# Mutating a minibinder against a thioredoxin domain-containing protein

The starting design is a helical minibinder set against a thioredoxin domain-containing protein from Polypedilum vanderplanki.

Target: MSDEVFQIHNETEFNDQVLSTKDSVVIGFFAPNCDSCATVNSRTQQVIEDMNGKIHMVKVNIAELSDLSKKYGVTSTPLLAVARNGEVKKKKLSGMTEMDEIQKFIEDSIGKEDE

Starting design: PSAAKKREIVRRVRRHIEENDGWINLNKTKEIVKQGIEEAGEAEDMSEDEIDDFFDDVVAEATSD

A model of the two together, with the target as the first chain:
């Protein structure tokens, strides 16, 4: 997608953009030479746009932040996680996933708010 | 820490996550692991790298299914 998706380069940015916000955030744990990561990133951005700003996305290069990624149990790419209120959901979505799987994953992680 | 102690620490981390509705709080998880290392009497015998490696192993196991 565009460079408007914030790429996390260090733990300070992770704290500021992911942990310190009360908004829900989708975290893409990606590698830079990963074609499936690019596909999942694009699909996730489209899902978020369809959700009318309910959630934001950031990207993490796991080669640059491997220690932090491991502390949340992230061991593979592409991988999506959801953060809320300074915490990260244990359940993650891994691999080459479709937009409807991504949307369901996000909705299940943050709960239904339009009910 | 021994394999038995690691297994106990993993159970505590899993319980925290379950009681926290499936959410991982990194600070609470660090506290659980640190207390487990102290109970084993190894807190002053482990380097920061050894503690980080142990932490990562515990989290990987606690979040795997």

The binder's loop after helix 1 lies along target residues 87 to 90, with backbone hydrogen bonds from Asp21, Gly22 and Ile24. Its Trp23 rests on the target's strands, while Asn20 and Asn25 hydrogen-bond to target Glu87. The binder's helix 3 covers target Lys70, Lys71 and Tyr72.

All structures and effects here come from computation, not from experiment. Each variant is made from, and compared with, the best so far, called the working design. Residues are the binder's unless marked as the target's.

1. What happens with tryptophan in place of Asp21 and leucine in place of Thr63? Result: The pair is expected to reduce affinity greatly and is dropped. Loop residue Asp21 bonds through its backbone to target Lys89, and Thr63, in helix 3, touches target Lys90. The variant cannot be placed reliably, and neither mutation can be singled out.

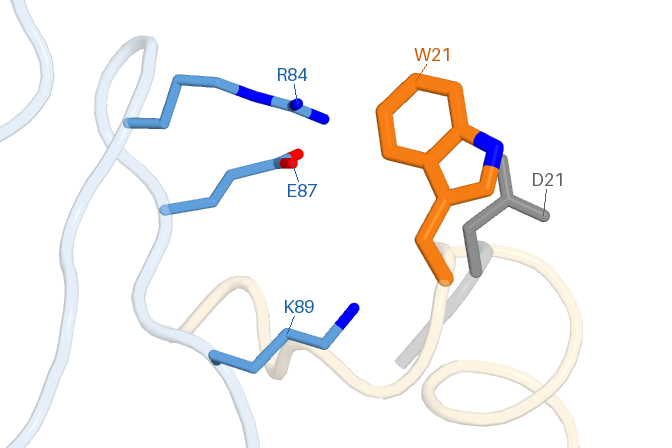
Tryptophan in place of Asp21, overlaid on the earlier pose near target Arg84, Glu87 and Lys89, with the old side chain gray, the new one orange and target residues blue. Each close-up shows one of several predicted models, with close polar atoms joined by dashes; the text follows the consensus of the predictions, so the two can differ.

2. What does methionine in place of Val59 do? Result: It is predicted to stabilize the complex, and this becomes the working design. Valine in helix 3 touches target Tyr72, whereas methionine lies against target Lys71, its flexible, nonpolar chain plausibly suiting the lysine's hydrocarbon stem. Trp23 also reaches target Ser109, though Asp52 loses its salt bridge to target Lys71 and Asp56 now sits near the like charge of target Asp67.

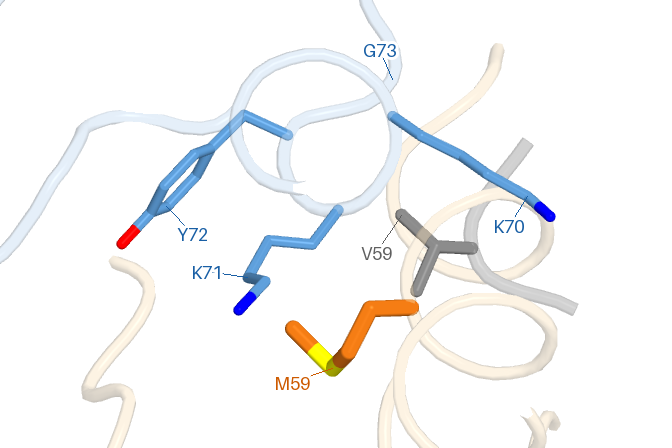
Methionine in place of Val59, with target Lys70, Lys71, Tyr72 and Gly73.

3. How about lysine in place of Asn20, glutamine in place of Trp23 and glutamate in place of Leu26? Result: The calculation strongly disfavors the set, which is discarded. No dependable binding position emerges. Asn20's bond to target Glu87 and Trp23's broad contact with the strands are both at stake, while Leu26, in helix 2, only grazes the target.

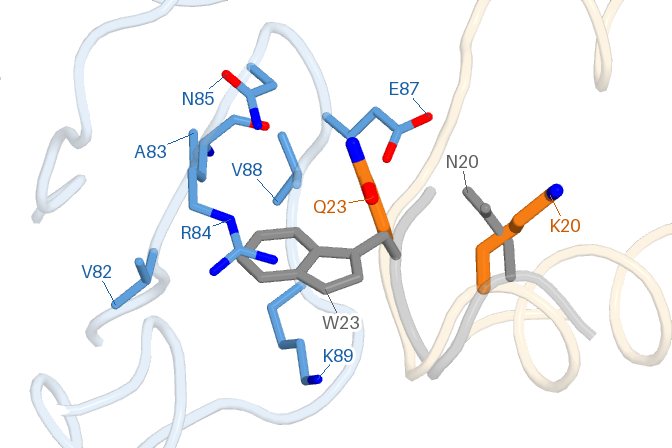
Glutamine in place of Trp23 and lysine in place of Asn20, overlaid on the earlier pose near target Val82, Arg84 and Glu87.

4. What follows from leucine in place of Ile37 and phenylalanine in place of Thr63? Result: Predicted affinity is about unchanged, so the working design stays. Position 37, in helix 2, makes no lasting target contact either way. Phenylalanine gives up threonine's hydrogen bonds to the backbone of target Lys71 and Gly73 but leans on target Gly73 and Lys90, perhaps an even trade.

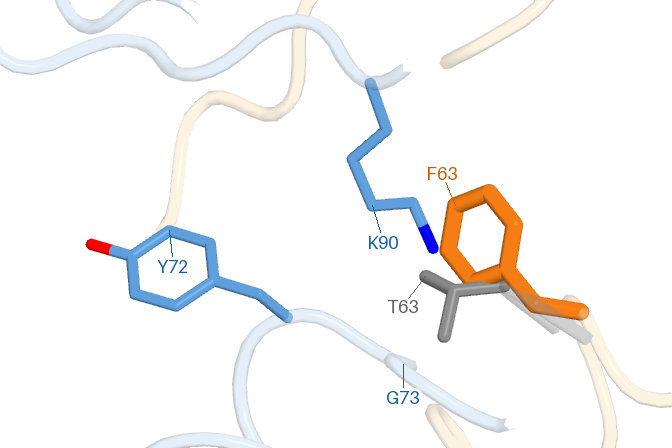
Phenylalanine in place of Thr63, with the old binder overlaid on the new pose near target Tyr72, Gly73 and Lys90.

5. What if tyrosine stands in place of Asn20, Asp56 and Asp65? Result: This is expected to hurt badly and is not kept. The model finds no convincing arrangement. Bulky rings replace Asn20's bond to target Glu87 and Asp56's salt bridge to target Lys71, and losing two acids may matter beside so many target lysines.

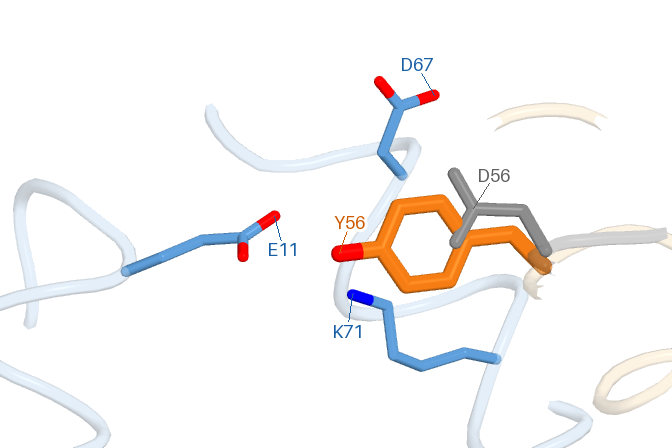
Tyrosine in place of Asp56, overlaid on the earlier pose near target Glu11, Asp67 and Lys71.

6. What is the effect of lysine in place of Trp23? Result: It is predicted to destabilize the complex severely and is set aside. Tryptophan spreads across target Val82 to Arg84, Glu87 to Lys89, and Ser109, and this mutation alone leaves the binder without a credible position. A narrow, charged chain probably cannot cover the patch as the broad ring does.

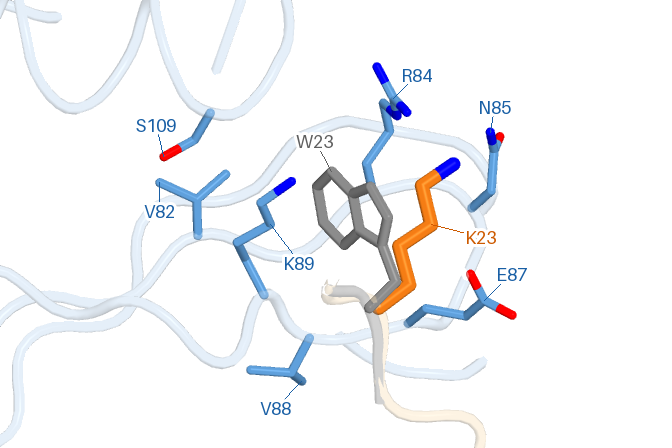
Lysine in place of Trp23, overlaid on the earlier pose near target Val82, Arg84, Glu87 and Lys89.

7. What comes of arginine in place of Met59, lysine in place of Ser64 and glutamate in place of Asp65? Result: Affinity is expected to fall sharply, and the working design stands. Met59 rests on target Lys71, while the two tail residues only brush the target. The variant's placement is uncertain, possibly because it brings positive charges toward the target's lysines.

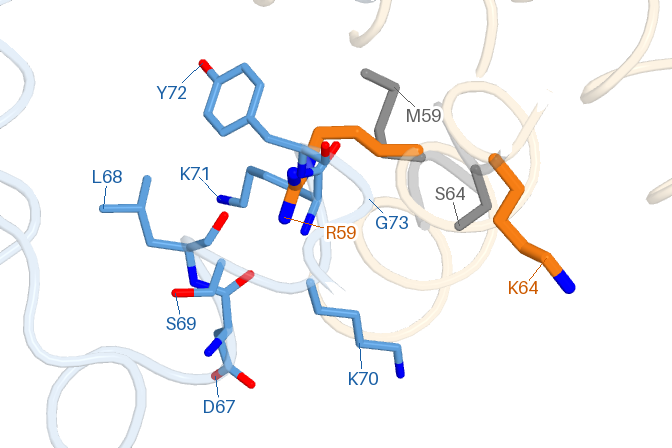
Arginine in place of Met59 and lysine in place of Ser64, overlaid on the earlier pose near target Lys70, Lys71 and Gly73.

8. How does the binder fare with glutamine in place of Asp21, valine in place of Ile24 and phenylalanine in place of Ser64? Result: The combination is heavily disfavored by the calculation and goes no further. Positions 21 and 24 keep their backbone bonds, and phenylalanine reaches target Thr75. However, the shorter valine loses isoleucine's packing against target Tyr72, Val88 and Lys90, a plausible cause. Asp57's salt bridge to target Lys70 also disappears.

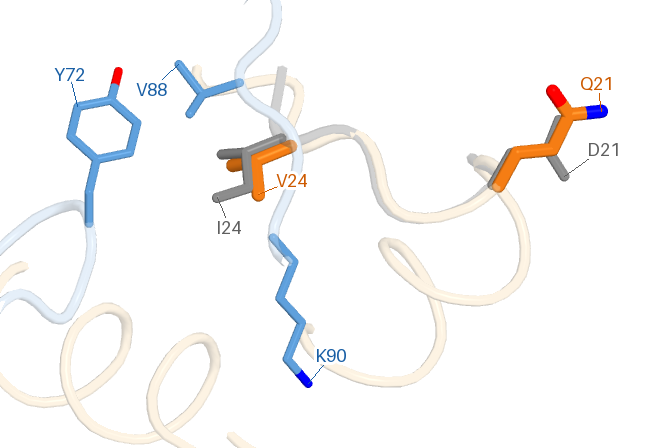
Valine in place of Ile24 and glutamine in place of Asp21, with target Tyr72, Val88 and Lys90.

9. What about glutamine in place of Glu18 and phenylalanine in place of Leu26? Result: These are expected to reduce affinity and are left behind. Position 18, in helix 1, stays off the interface. Phenylalanine presses on target Lys71 and Tyr72, but Ile17's contact and Gly22's backbone bond with target Lys90 vanish. The ring may gain its contacts at the loop's expense.

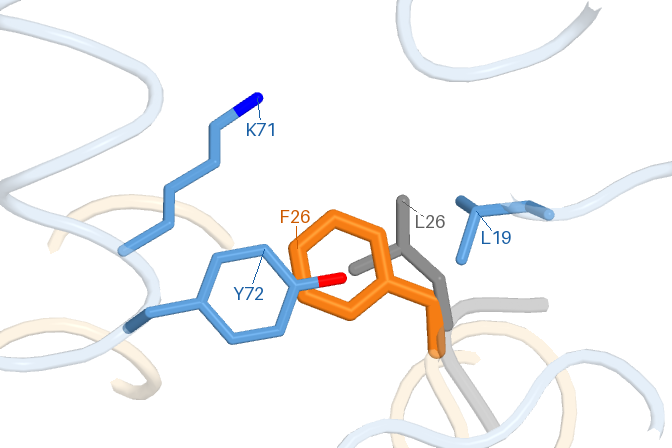
Phenylalanine in place of Leu26, with target Leu19, Lys71 and Tyr72.

10. What happens with glutamine in place of Asn25 and methionine in place of Phe55? Result: The pair is predicted to destabilize the complex greatly and is rejected. Asn25 bonds to target Glu87, and Phe55, in helix 3, lies on target Lys71. The variant has no trustworthy placement, so the contacts cannot show which mutation is responsible.

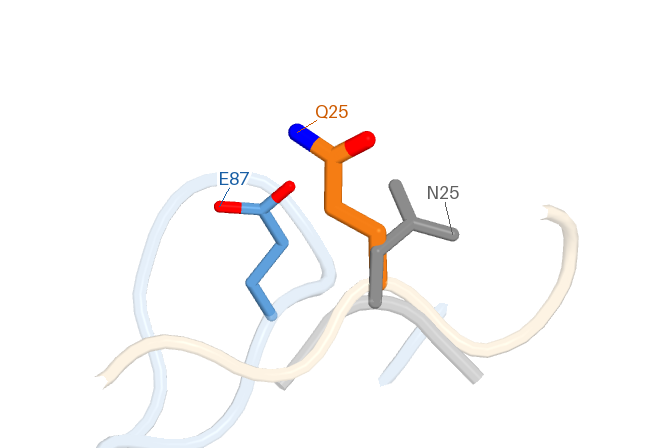
Glutamine in place of Asn25, overlaid on the earlier pose near target Glu87.

11. What does aspartate in place of Gly22 do? Result: It is expected neither to help nor to hurt appreciably, and glycine stays. The backbone bond to target Lys90 persists, and the new side chain touches target Lys89. This loop position seems to contribute mainly through its backbone.

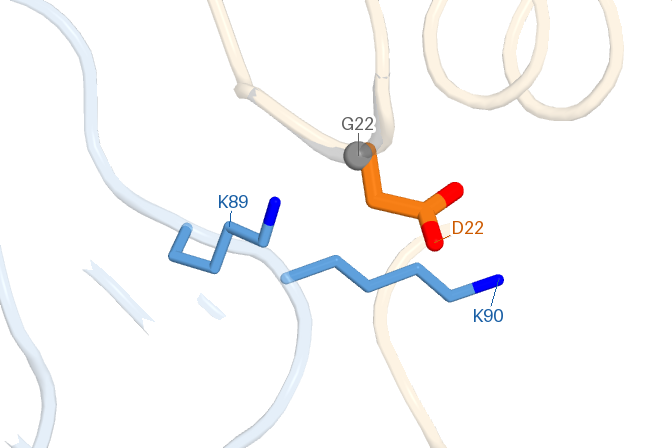
Aspartate in place of Gly22, with target Lys89 and Lys90.

12. How about glutamate in place of Trp23, tyrosine in place of Leu26 and glutamate in place of Ala60? Result: A large drop in affinity is predicted, and none is retained. The binder has no well-defined position. Ala60's contact with target Lys70 is at stake, but variant 6 suggests that losing the tryptophan ring could be enough.

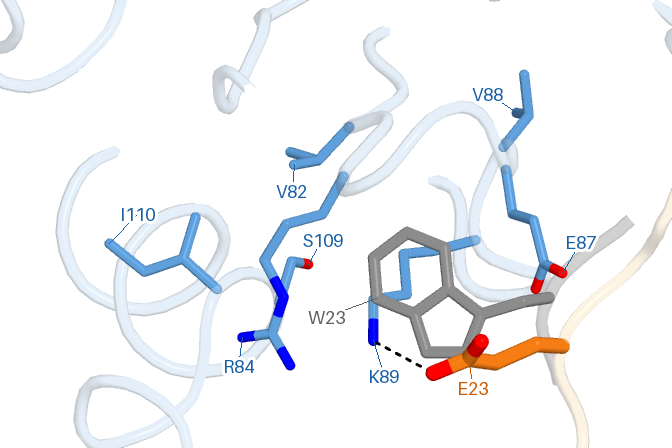
Glutamate in place of Trp23, with target Val82, Arg84, Glu87 and Lys89.

13. What follows from lysine in place of Asn20 and tryptophan in place of Met59? Result: Together they are expected to hurt greatly, so the working design is unchanged. No reliable complex is modelled. Lysine could in principle pair with target Glu87, but may be too long to substitute for asparagine, and tryptophan may crowd target Lys71.

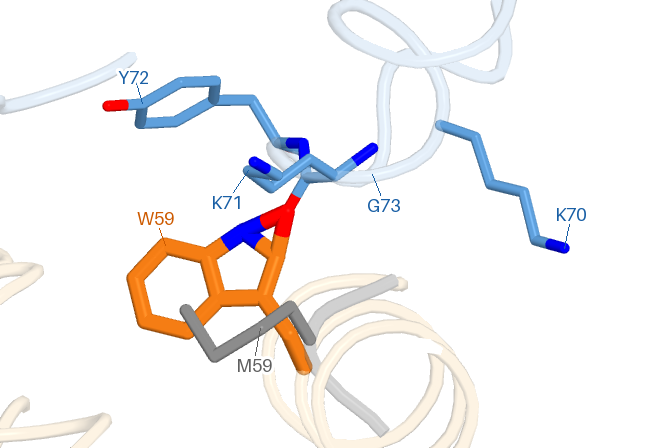
Tryptophan in place of Met59, with target Lys70, Lys71, Tyr72 and Gly73.

14. What comes of asparagine in place of Asp56 and serine in place of Thr63? Result: The pair is expected to enhance affinity and joins the working design. Asparagine forfeits the salt bridge to target Lys71 but removes a negative charge near target Asp67, which may be the benefit. Serine keeps threonine's contacts with target Lys71, Tyr72 and Lys92, losing the bond to target Gly73.

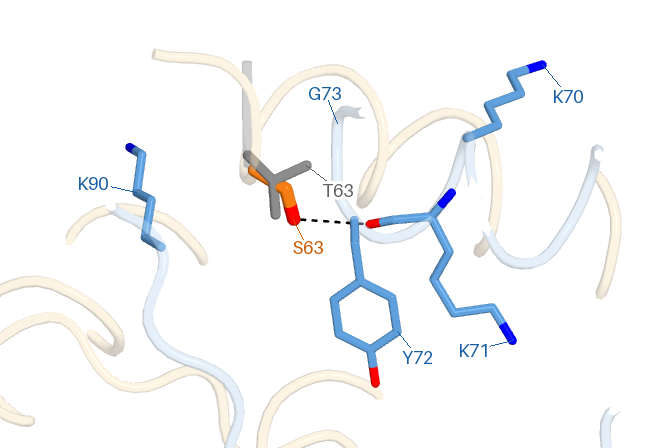
Serine in place of Thr63, with target Lys71, Tyr72, Gly73 and Lys90.

15. What if tyrosine stands in place of both Leu26 and Ser64, with aspartate in place of Ala60? Result: The calculation strongly disfavors this variant, and it is dropped. Position 26 still touches target Lys71, but the binder shifts. Asp60 bonds to target Thr75, and Tyr64 meets target Leu79 and Lys92. As in variant 9, Ile17 and Gly22 let go of target Lys90, which the new contacts apparently cannot offset.

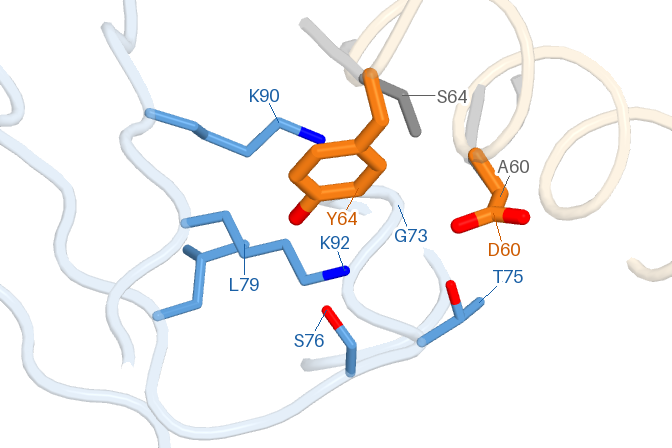
Aspartate in place of Ala60 and tyrosine in place of Ser64, with the old binder overlaid on the new pose near target Thr75, Leu79 and Lys92.

16. What is the effect of arginine in place of Lys6, histidine in place of Leu26 and valine in place of Ser64? Result: The set is expected to help and is carried forward. Position 6 stays off the interface, and position 64 only skims it. Histidine touches target Leu19, whereas leucine touched target Lys71. Phe55 leaves that lysine, but Met59 adds target Tyr72 and Asp65 forms a salt bridge with target Lys92. These gains may explain the outcome, though no single mutation can be credited.

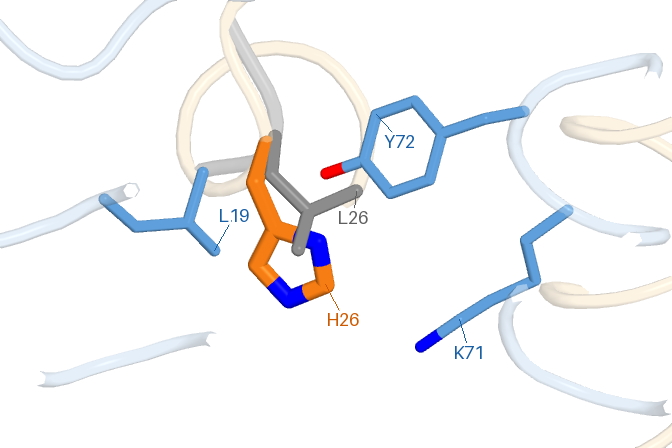
Histidine in place of Leu26, with target Leu19, Lys71 and Tyr72.

Variant 16 is the best overall, with a confidently modelled interface and a large predicted gain over the start. It carries Arg6, His26, Asn56, Met59, Ser63 and Val64.

Final design: PSAAKRREIVRRVRRHIEENDGWINHNKTKEIVKQGIEEAGEAEDMSEDEIDDFFNDVMAEASVD

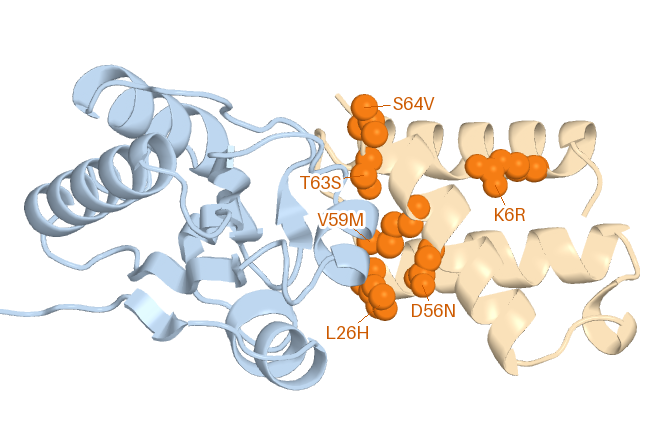
The whole final complex, with the target pale blue, the binder pale orange and side chains that differ from the start as orange spheres.

The predictions favor a binder loop that pairs its backbone with target Val88 to Lys90 and lays a broad ring, Trp23, across the strands. Methionine at 59 is favored against target Lys71 and Tyr72. With less certainty, since these were changed only in groups, they favor isoleucine at 24, asparagines at 20 and 25 for target Glu87, a neutral residue at 56 near target Asp67, a small hydroxyl at 63 and an acidic tail near target Lys92.

They argue against replacing Trp23 and against changes that break the loop's hold on target Lys90. Phenylalanine or tyrosine at 26, and arginine or tryptophan at 59, appear only in disfavored variants and warrant caution.